How can a small protein grip a sheet whose edge offers backbone hydrogen bonds and whose face is covered in aromatic rings? That is the problem posed by the chitin-binding R&R domain of endocuticle structural glycoprotein SgAbd-4, from Schistocerca gregaria. The starting 78-residue minibinder pairs a strand with that edge and lays two helices across the face. Every structure here, and every gain, loss or tie, is computed rather than measured.

Target sequence: DGSYQWNYETGNGIKADETGTLKKGSKPDEGDFIVAQGSFSYTGPDGTAYSVQYQADDENGFVPQGAHFPTPP

Starting binder: SKKKISITFEGASKEEIKKIIKILLKQLPIRFAAAAAALAALIRANGGDEEEVETVQEDMKEIEEDLKEKLQEILDSL

Predicted complex (target, then binder):
Amino acid sequence: DGSYQWNYETGNGIKADETGTLKKGSKPDEGDFIVAQGSFSYTGPDGTAYSVQYQADDENGFVPQGAHFPTPP
Amino acid sequence: SKKKISITFEGASKEEIKKIIKILLKQLPIRFAAAAAALAALIRANGGDEEEVETVQEDMKEIEEDLKEKLQEILDSL
Repeated sequence: DGSYQWNYETGNGIKADETGTLKKGSKPDEGDFIVAQGSFSYTGPDGTAYSVQYQADDENGFVPQGAHFPTPP
Repeated sequence: SKKKISITFEGASKEEIKKIIKILLKQLPIRFAAAAAALAALIRANGGDEEEVETVQEDMKEIEEDLKEKLQEILDSL
């Protein structure tokens, strides 16, 4: 089975990454699907960081695994 | 804005890469929309202002479009 990775980052604090694997379905008509996991994060100008981790596939869609942000001052 | 993209495939045939890209092109808008909403909620919960939220949401949309464009280029090259 084939796998992939992508990642992306901006110059203003957003970072995203995902890995996934193509899974074979039991039927030929659009039976194949992806099981993926990854994160999106944002670091603001003051260094405050926020992140979301997730799993995703065609059957379950986007399923957050957790969300993190710093403790307020 | 400066952007850096890395896309890698491993253990995948040409046909598997095509399938992966076609599925991603359909699903990435959903992933980006959900992630942008989650990040916005976190920023607001921490006391961030609407300008910061708007910037994040605009950047997330640009990332989505750029990633989709790059994936389409790879698909077209196969």

Residues belong to the binder unless marked as the target's.

What does L28V/R31V/I43M do to the first helix? L28 rests on target W6, I43 meets target Y42 and Y50, and R31 touches target F62 while forming a salt bridge with target E18. Predicted binding is about the same, so the start remains the current lead. V28 loses steady contact, M43 keeps both tyrosines, and V31 trades the salt bridge for packing among target F40, Y54 and F62. Gains and losses may cancel.

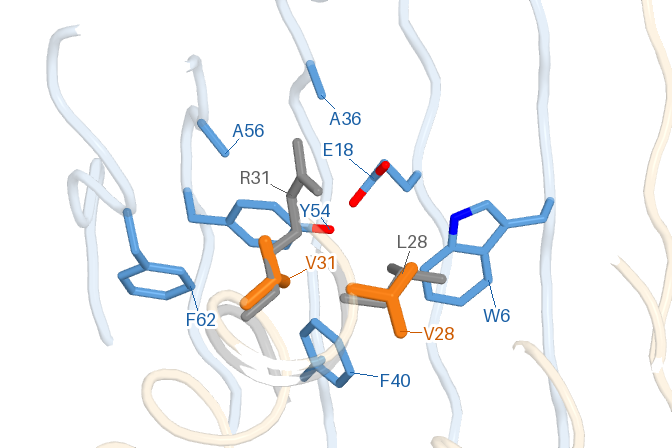
R31V and L28V near target W6, E18, F40 and F62, with old side chains gray, new ones orange and target residues blue. The close-ups each come from a single predicted structure, whose polar contacts are dashed; the text goes by what most predictions agree on, which may be fewer bonds.

How does K3N/K4R/I23L/R31H compare? Loop residue K3 touches target Y8, and strand residue K4 pairs with target E9. In the first helix, I23 covers target F33 and I34, while R31 reaches target E18 and F62. The calculation slightly favors this mutant, which becomes the current lead. N3 hydrogen-bonds to target Y8 and touches target T10, and H31 hydrogen-bonds to target E18 beside target A56 and F62. The other swaps preserve their contacts. The new hydrogen bonds may help, though neither is tested alone.

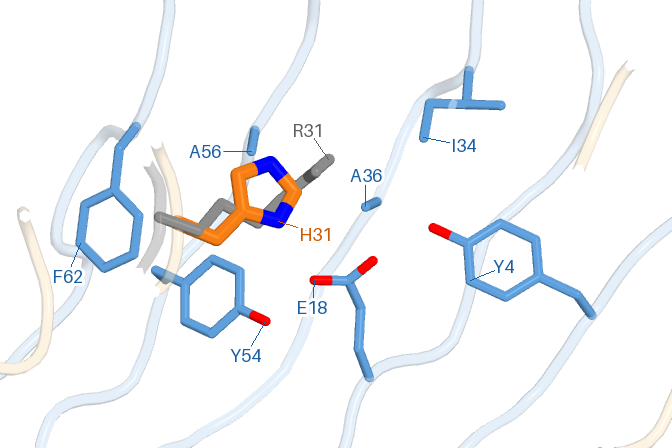
R31H among target E18, Y54, A56 and F62.

What if two side chains shrink, as in A34G/E52D? A34 lies against target F62, and E52, in the second helix, hydrogen-bonds to target Y42. Predicted binding is slightly stronger, and both swaps are kept. D52 retains the bond, while G34 only grazes target F62 and H31 loses that ring. These contacts do not explain the gain.

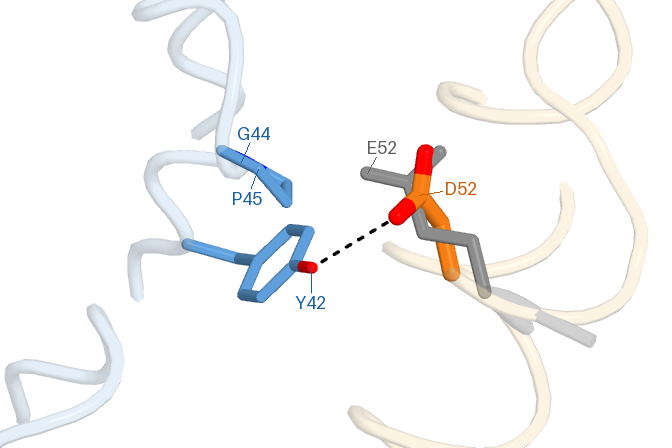
E52D beside target Y42, G44 and P45.

How do two helical leucines respond to L42M/L67W? L42 sits against target Y50, A67 and F69, and L67 against target W6. The calculation disfavors the pair, so both leucines stay. Yet M42 adds target S51 and H68, and W67 adds target Y8. Tryptophan's bulk or methionine's flexibility may cost more than the extra contacts repay.

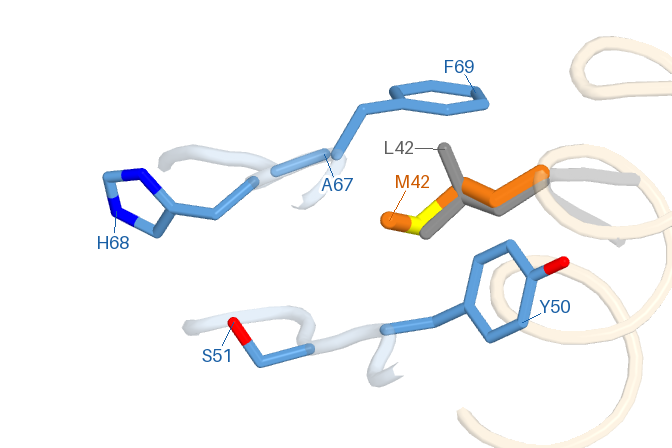
L42M with target Y50, S51, A67, H68 and F69.

What comes of I5M/S6N/L67I? On the strand, I5 touches target Y8 and S6 pairs with target N7, while L67 still leans on target W6. Slightly stronger predicted binding makes this the current lead. M5 and N6 keep those partners, I67 spans target W6 and Y8, and I7 now meets target W6. Fuller coverage of these rings may contribute.

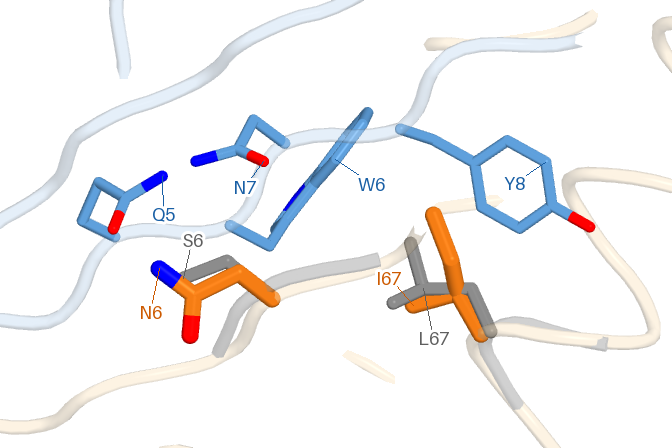
S6N and L67I along target Q5, W6, N7 and Y8.

How does the first helix take I20L/A35V/A38D? I20 contacts target Y4 and L22, A35 faces target F40 and F62, and A38 covers target V52. Predicted binding is weaker, and the mutant is dropped. L20 adds target G2, S3 and I34, V35 adds target Y54, and D38 adds target P64, but L24 and Q27 lose target I34. A charge against the nonpolar target V52, or crowding at position 35, could be responsible.

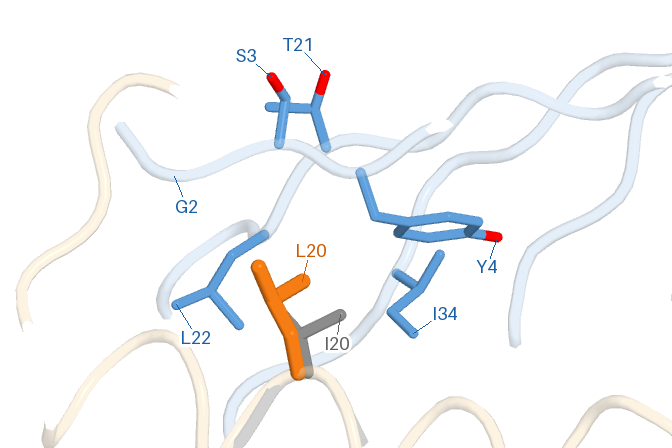
I20L near target G2, S3, Y4, L22 and I34.

Does T8Q/K68M shift the balance? T8 hydrogen-bonds to target Q5 through both backbone and side chain, whereas K68, in the second helix, has no lasting target contact. The calculation finds little difference, and the current lead stands. Q8 keeps only the backbone pairing and M68 finds no steady partner, suggesting that the side-chain bond is dispensable.

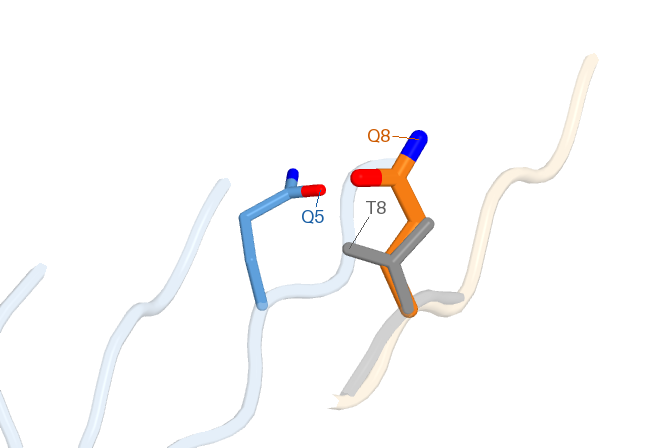
T8Q opposite target Q5.

What about R4K/M60L/I67L? R4 pairs with target E9, while in the second helix M60 covers target I14 and F40, and I67 covers target W6 and Y8. Predicted binding hardly moves, so nothing is adopted. Each replacement keeps the same partners, probably because backbone pairing and similar nonpolar bulk survive these conservative swaps.

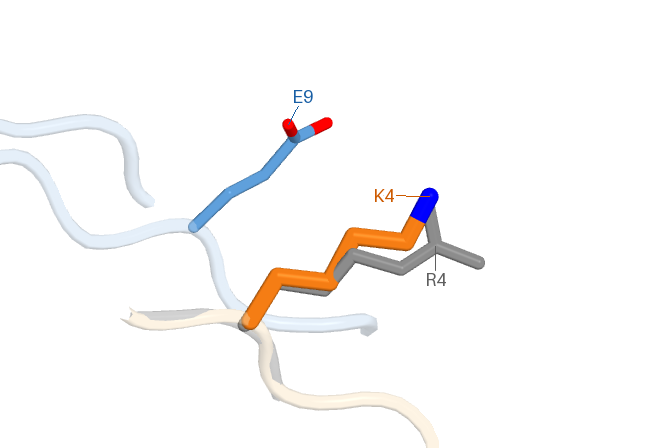
R4K next to target E9.

Where does T8Q/A35G/D59T land? T8 bonds to target Q5, A35 faces target F40 and F62, and D59, in the second helix, bonds to target N12 while touching target I14. This mutant is slightly favored by the calculation and becomes the current lead. T59 keeps both partners and adds target T10. G35 makes only glancing contact, but L39 gains target F40 and S41, and V56 gains target I14. Q8 again keeps just its backbone pairing. Since T8Q appeared in a neutral mutant, a closer-seated helix or the removal of charge beside target I14 is the likelier reason.

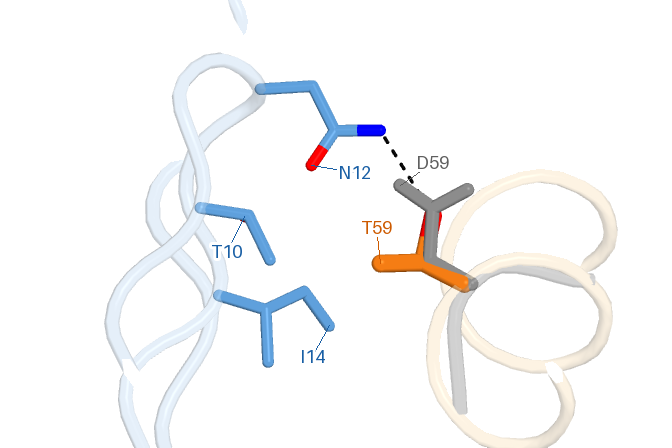
D59T with target T10, N12 and I14.

What follows from Q8N/Q27H/G35M? Q8 pairs with target Q5, Q27 in the first helix bonds to target D58, and G35 skims target F40, V52 and F62. Predicted binding is far weaker, and the swaps are discarded. N8 and H27 keep their partners, while M35 presses on target F40, Y54 and F62. F32 loses target F40 and L39 loses target S41, suggesting that methionine props the helix away from the sheet.

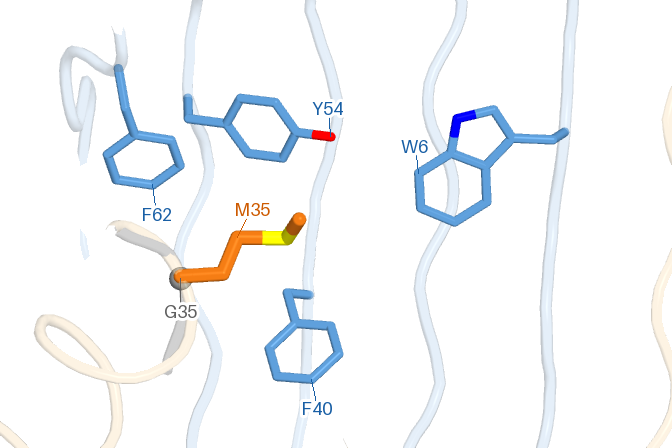
G35M among target W6, F40, Y54 and F62.

How do the helices respond to N46L/I63P/I67A? N46 bonds to target Y50 and touches target F69, I63 covers target Y8, T10 and I14, and I67 covers target W6 and Y8. The calculation strongly disfavors this mutant, leaving the current lead in place. The binder cannot be placed reliably, so its new contacts are unknown. Proline, which lacks a backbone amide hydrogen, may break the second helix, and the other swaps remove a polar group and nonpolar bulk.

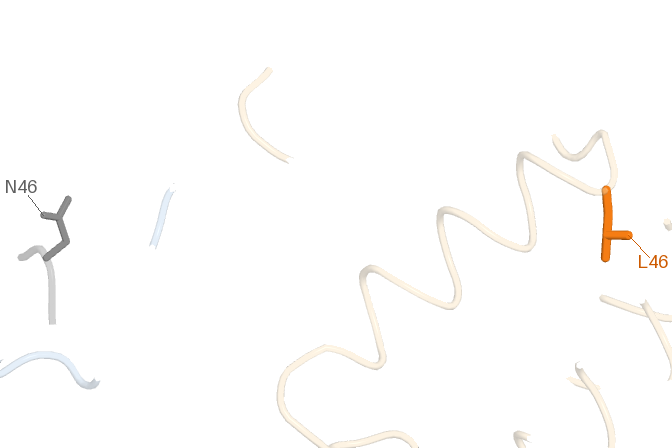
N46L, with the old binder laid onto the new pose and no target residue near enough to draw.

What is the effect of N3H/L23M? N3 touches target Y8 and T10 and bonds to the backbone of target G11, while L23 covers target F33 and I34. The computed result is a tie, and neither swap is kept. H3 retains only target Y8, whereas M23 adds target L22 and D32, perhaps offsetting the losses.

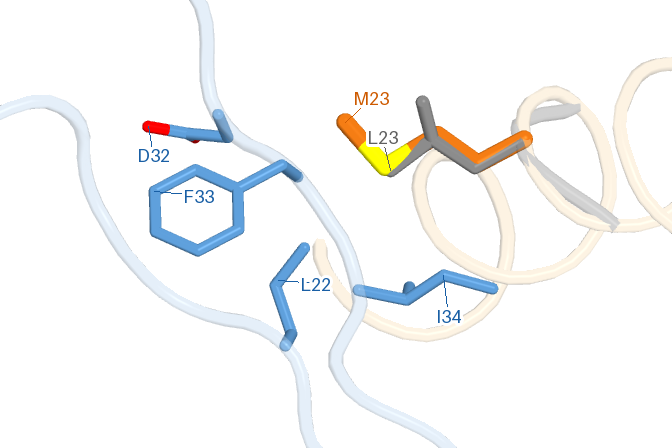
L23M beside target L22, D32, F33 and I34.

What happens when N6S/D52E restores two starting residues? N6 now bonds to target Q5 as well as pairing with target N7, and D52 bonds to target Y42. Predicted binding is essentially unchanged, so the current lead stays. S6 keeps only the backbone pairing, and E52 still bonds to the tyrosine. Either residue seems to serve at each position.

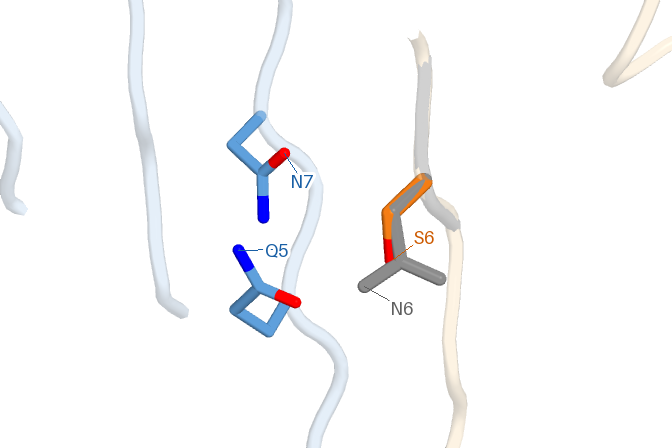
N6S alongside target Q5 and N7.

How does I7H/K19V/H31L/T59Q fare? Strand residue I7 touches target W6, and K19, in the first helix, touches target L22 and forms a salt bridge with target D32. H31 bonds to target E18, and T59 to target N12. Predicted binding weakens, and the mutant is set aside. H7 keeps its partner, but V19 scarcely reaches either of its own. L31 trades its bond for target F40, Y54 and F62, and Q59 keeps its bond but loses target T10. Several losses probably add up, since an earlier mutant gave up target E18 at no net cost.

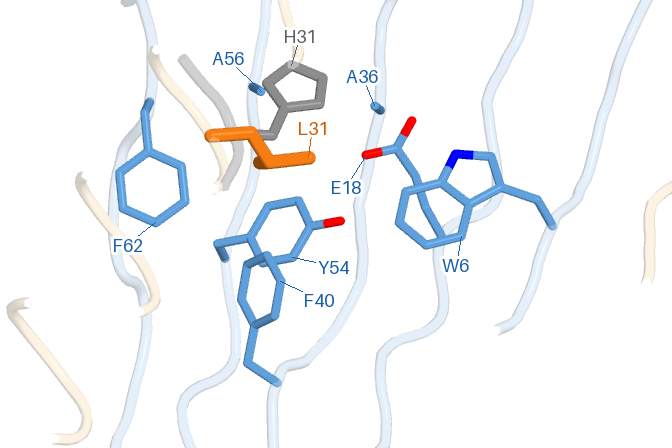
H31L near target E18, F40, Y54 and F62.

What does Q8L/F32M/G48R/D52Y bring? Q8 pairs with target Q5, F32 in the first helix rests on target W6 and F40, loop residue G48 brushes target Y50, and D52 bonds to target Y42. The calculation has no clear preference, so the current lead is retained. L8 and M32 keep their partners, R48 forms a salt bridge with target D46, and Y52 stretches over target Y42, G44, P45 and D46. Losses elsewhere, including the bond from Q27 to target D58, may cancel these additions.

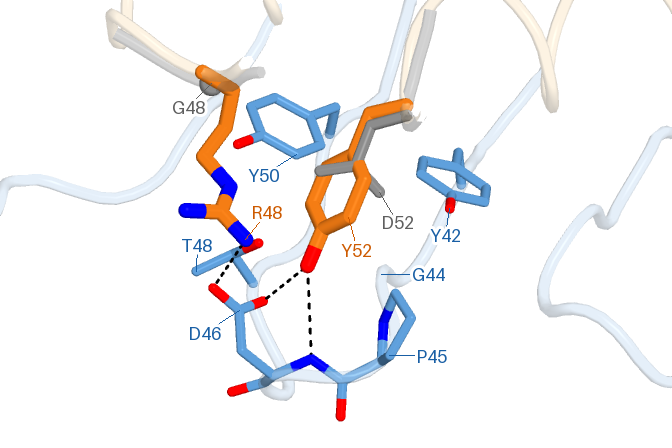
D52Y and G48R around target Y42, P45, D46 and Y50.

Which way does N3E/I20T go? N3 contacts target Y8, T10 and G11, and I20 lies on target S3, Y4 and L22. The pair is disfavored by the calculation and is not kept. E3 holds only target Y8, with a hydrogen bond, and T20 only target Y4, while L24 loses target I34. A smaller, more polar residue at position 20 probably covers this nonpolar patch less well, though N3E may share the cost.

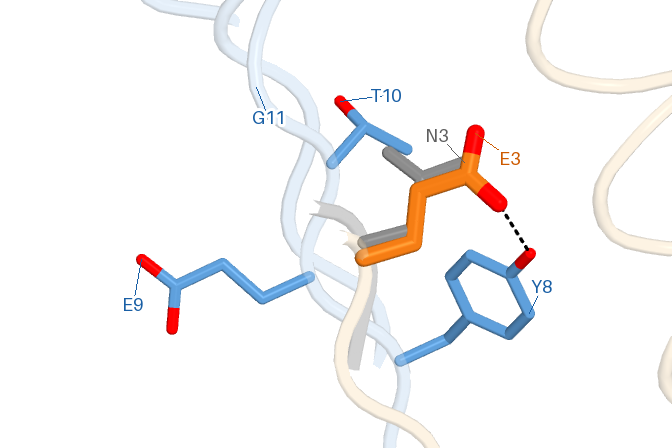
N3E beside target Y8, E9, T10 and G11.

The best design overall is therefore the one reached with T8Q/A35G/D59T, which also carries K3N/K4R/I23L/R31H, A34G/E52D and I5M/S6N/L67I. These slight gains add up to far stronger predicted binding than at the start, with a confidently modelled interface.

Final binder: SKNRMNIQFEGASKEEIKKIIKLLLKQLPIHFAGGAAALAALIRANGGDEEDVETVQETMKEIEEDIKEKLQEILDSL

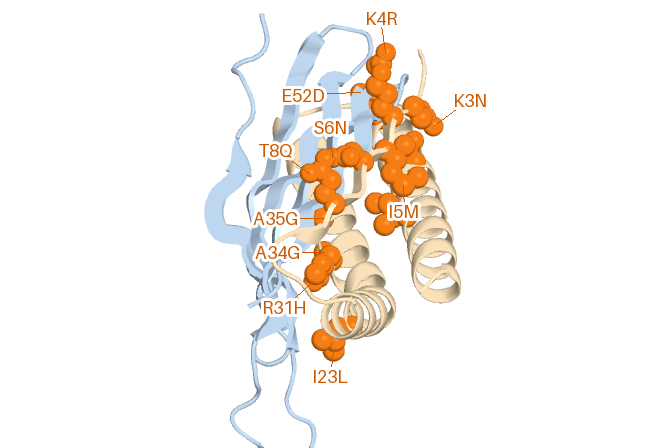
The whole final complex, with the target pale blue, the binder pale orange and side chains that differ from the start as orange spheres.

What, then, does this target want? The predictions favor a strand whose positions 4, 6, 8 and 10 pair with the backbone of target E9, N7, Q5 and S3, with some freedom of side chain at 4, 6 and 8. Across the aromatic face, they favor nonpolar side chains at 20, 23, 24, 32, 39, 42 and 43 in the first helix and at 56, 60, 63 and 67 in the second, with glycine at 34 and 35. Polar partners complete the modelled fit: K19 with target D32, H31 with target E18, N46 with target Y50, an acid at 52 with target Y42, and T59 with target N12.

The calculation disfavors mutants with bulk at 35, charge at 38, proline in the second helix, tryptophan or alanine at 67, or leucine or threonine in place of I20. Each of these swaps came with others, so the individual warnings are inferences. Extra contacts alone do not ensure stronger predicted binding, and the predictions appear to favor side chains sized to let the helices lie close against the sheet.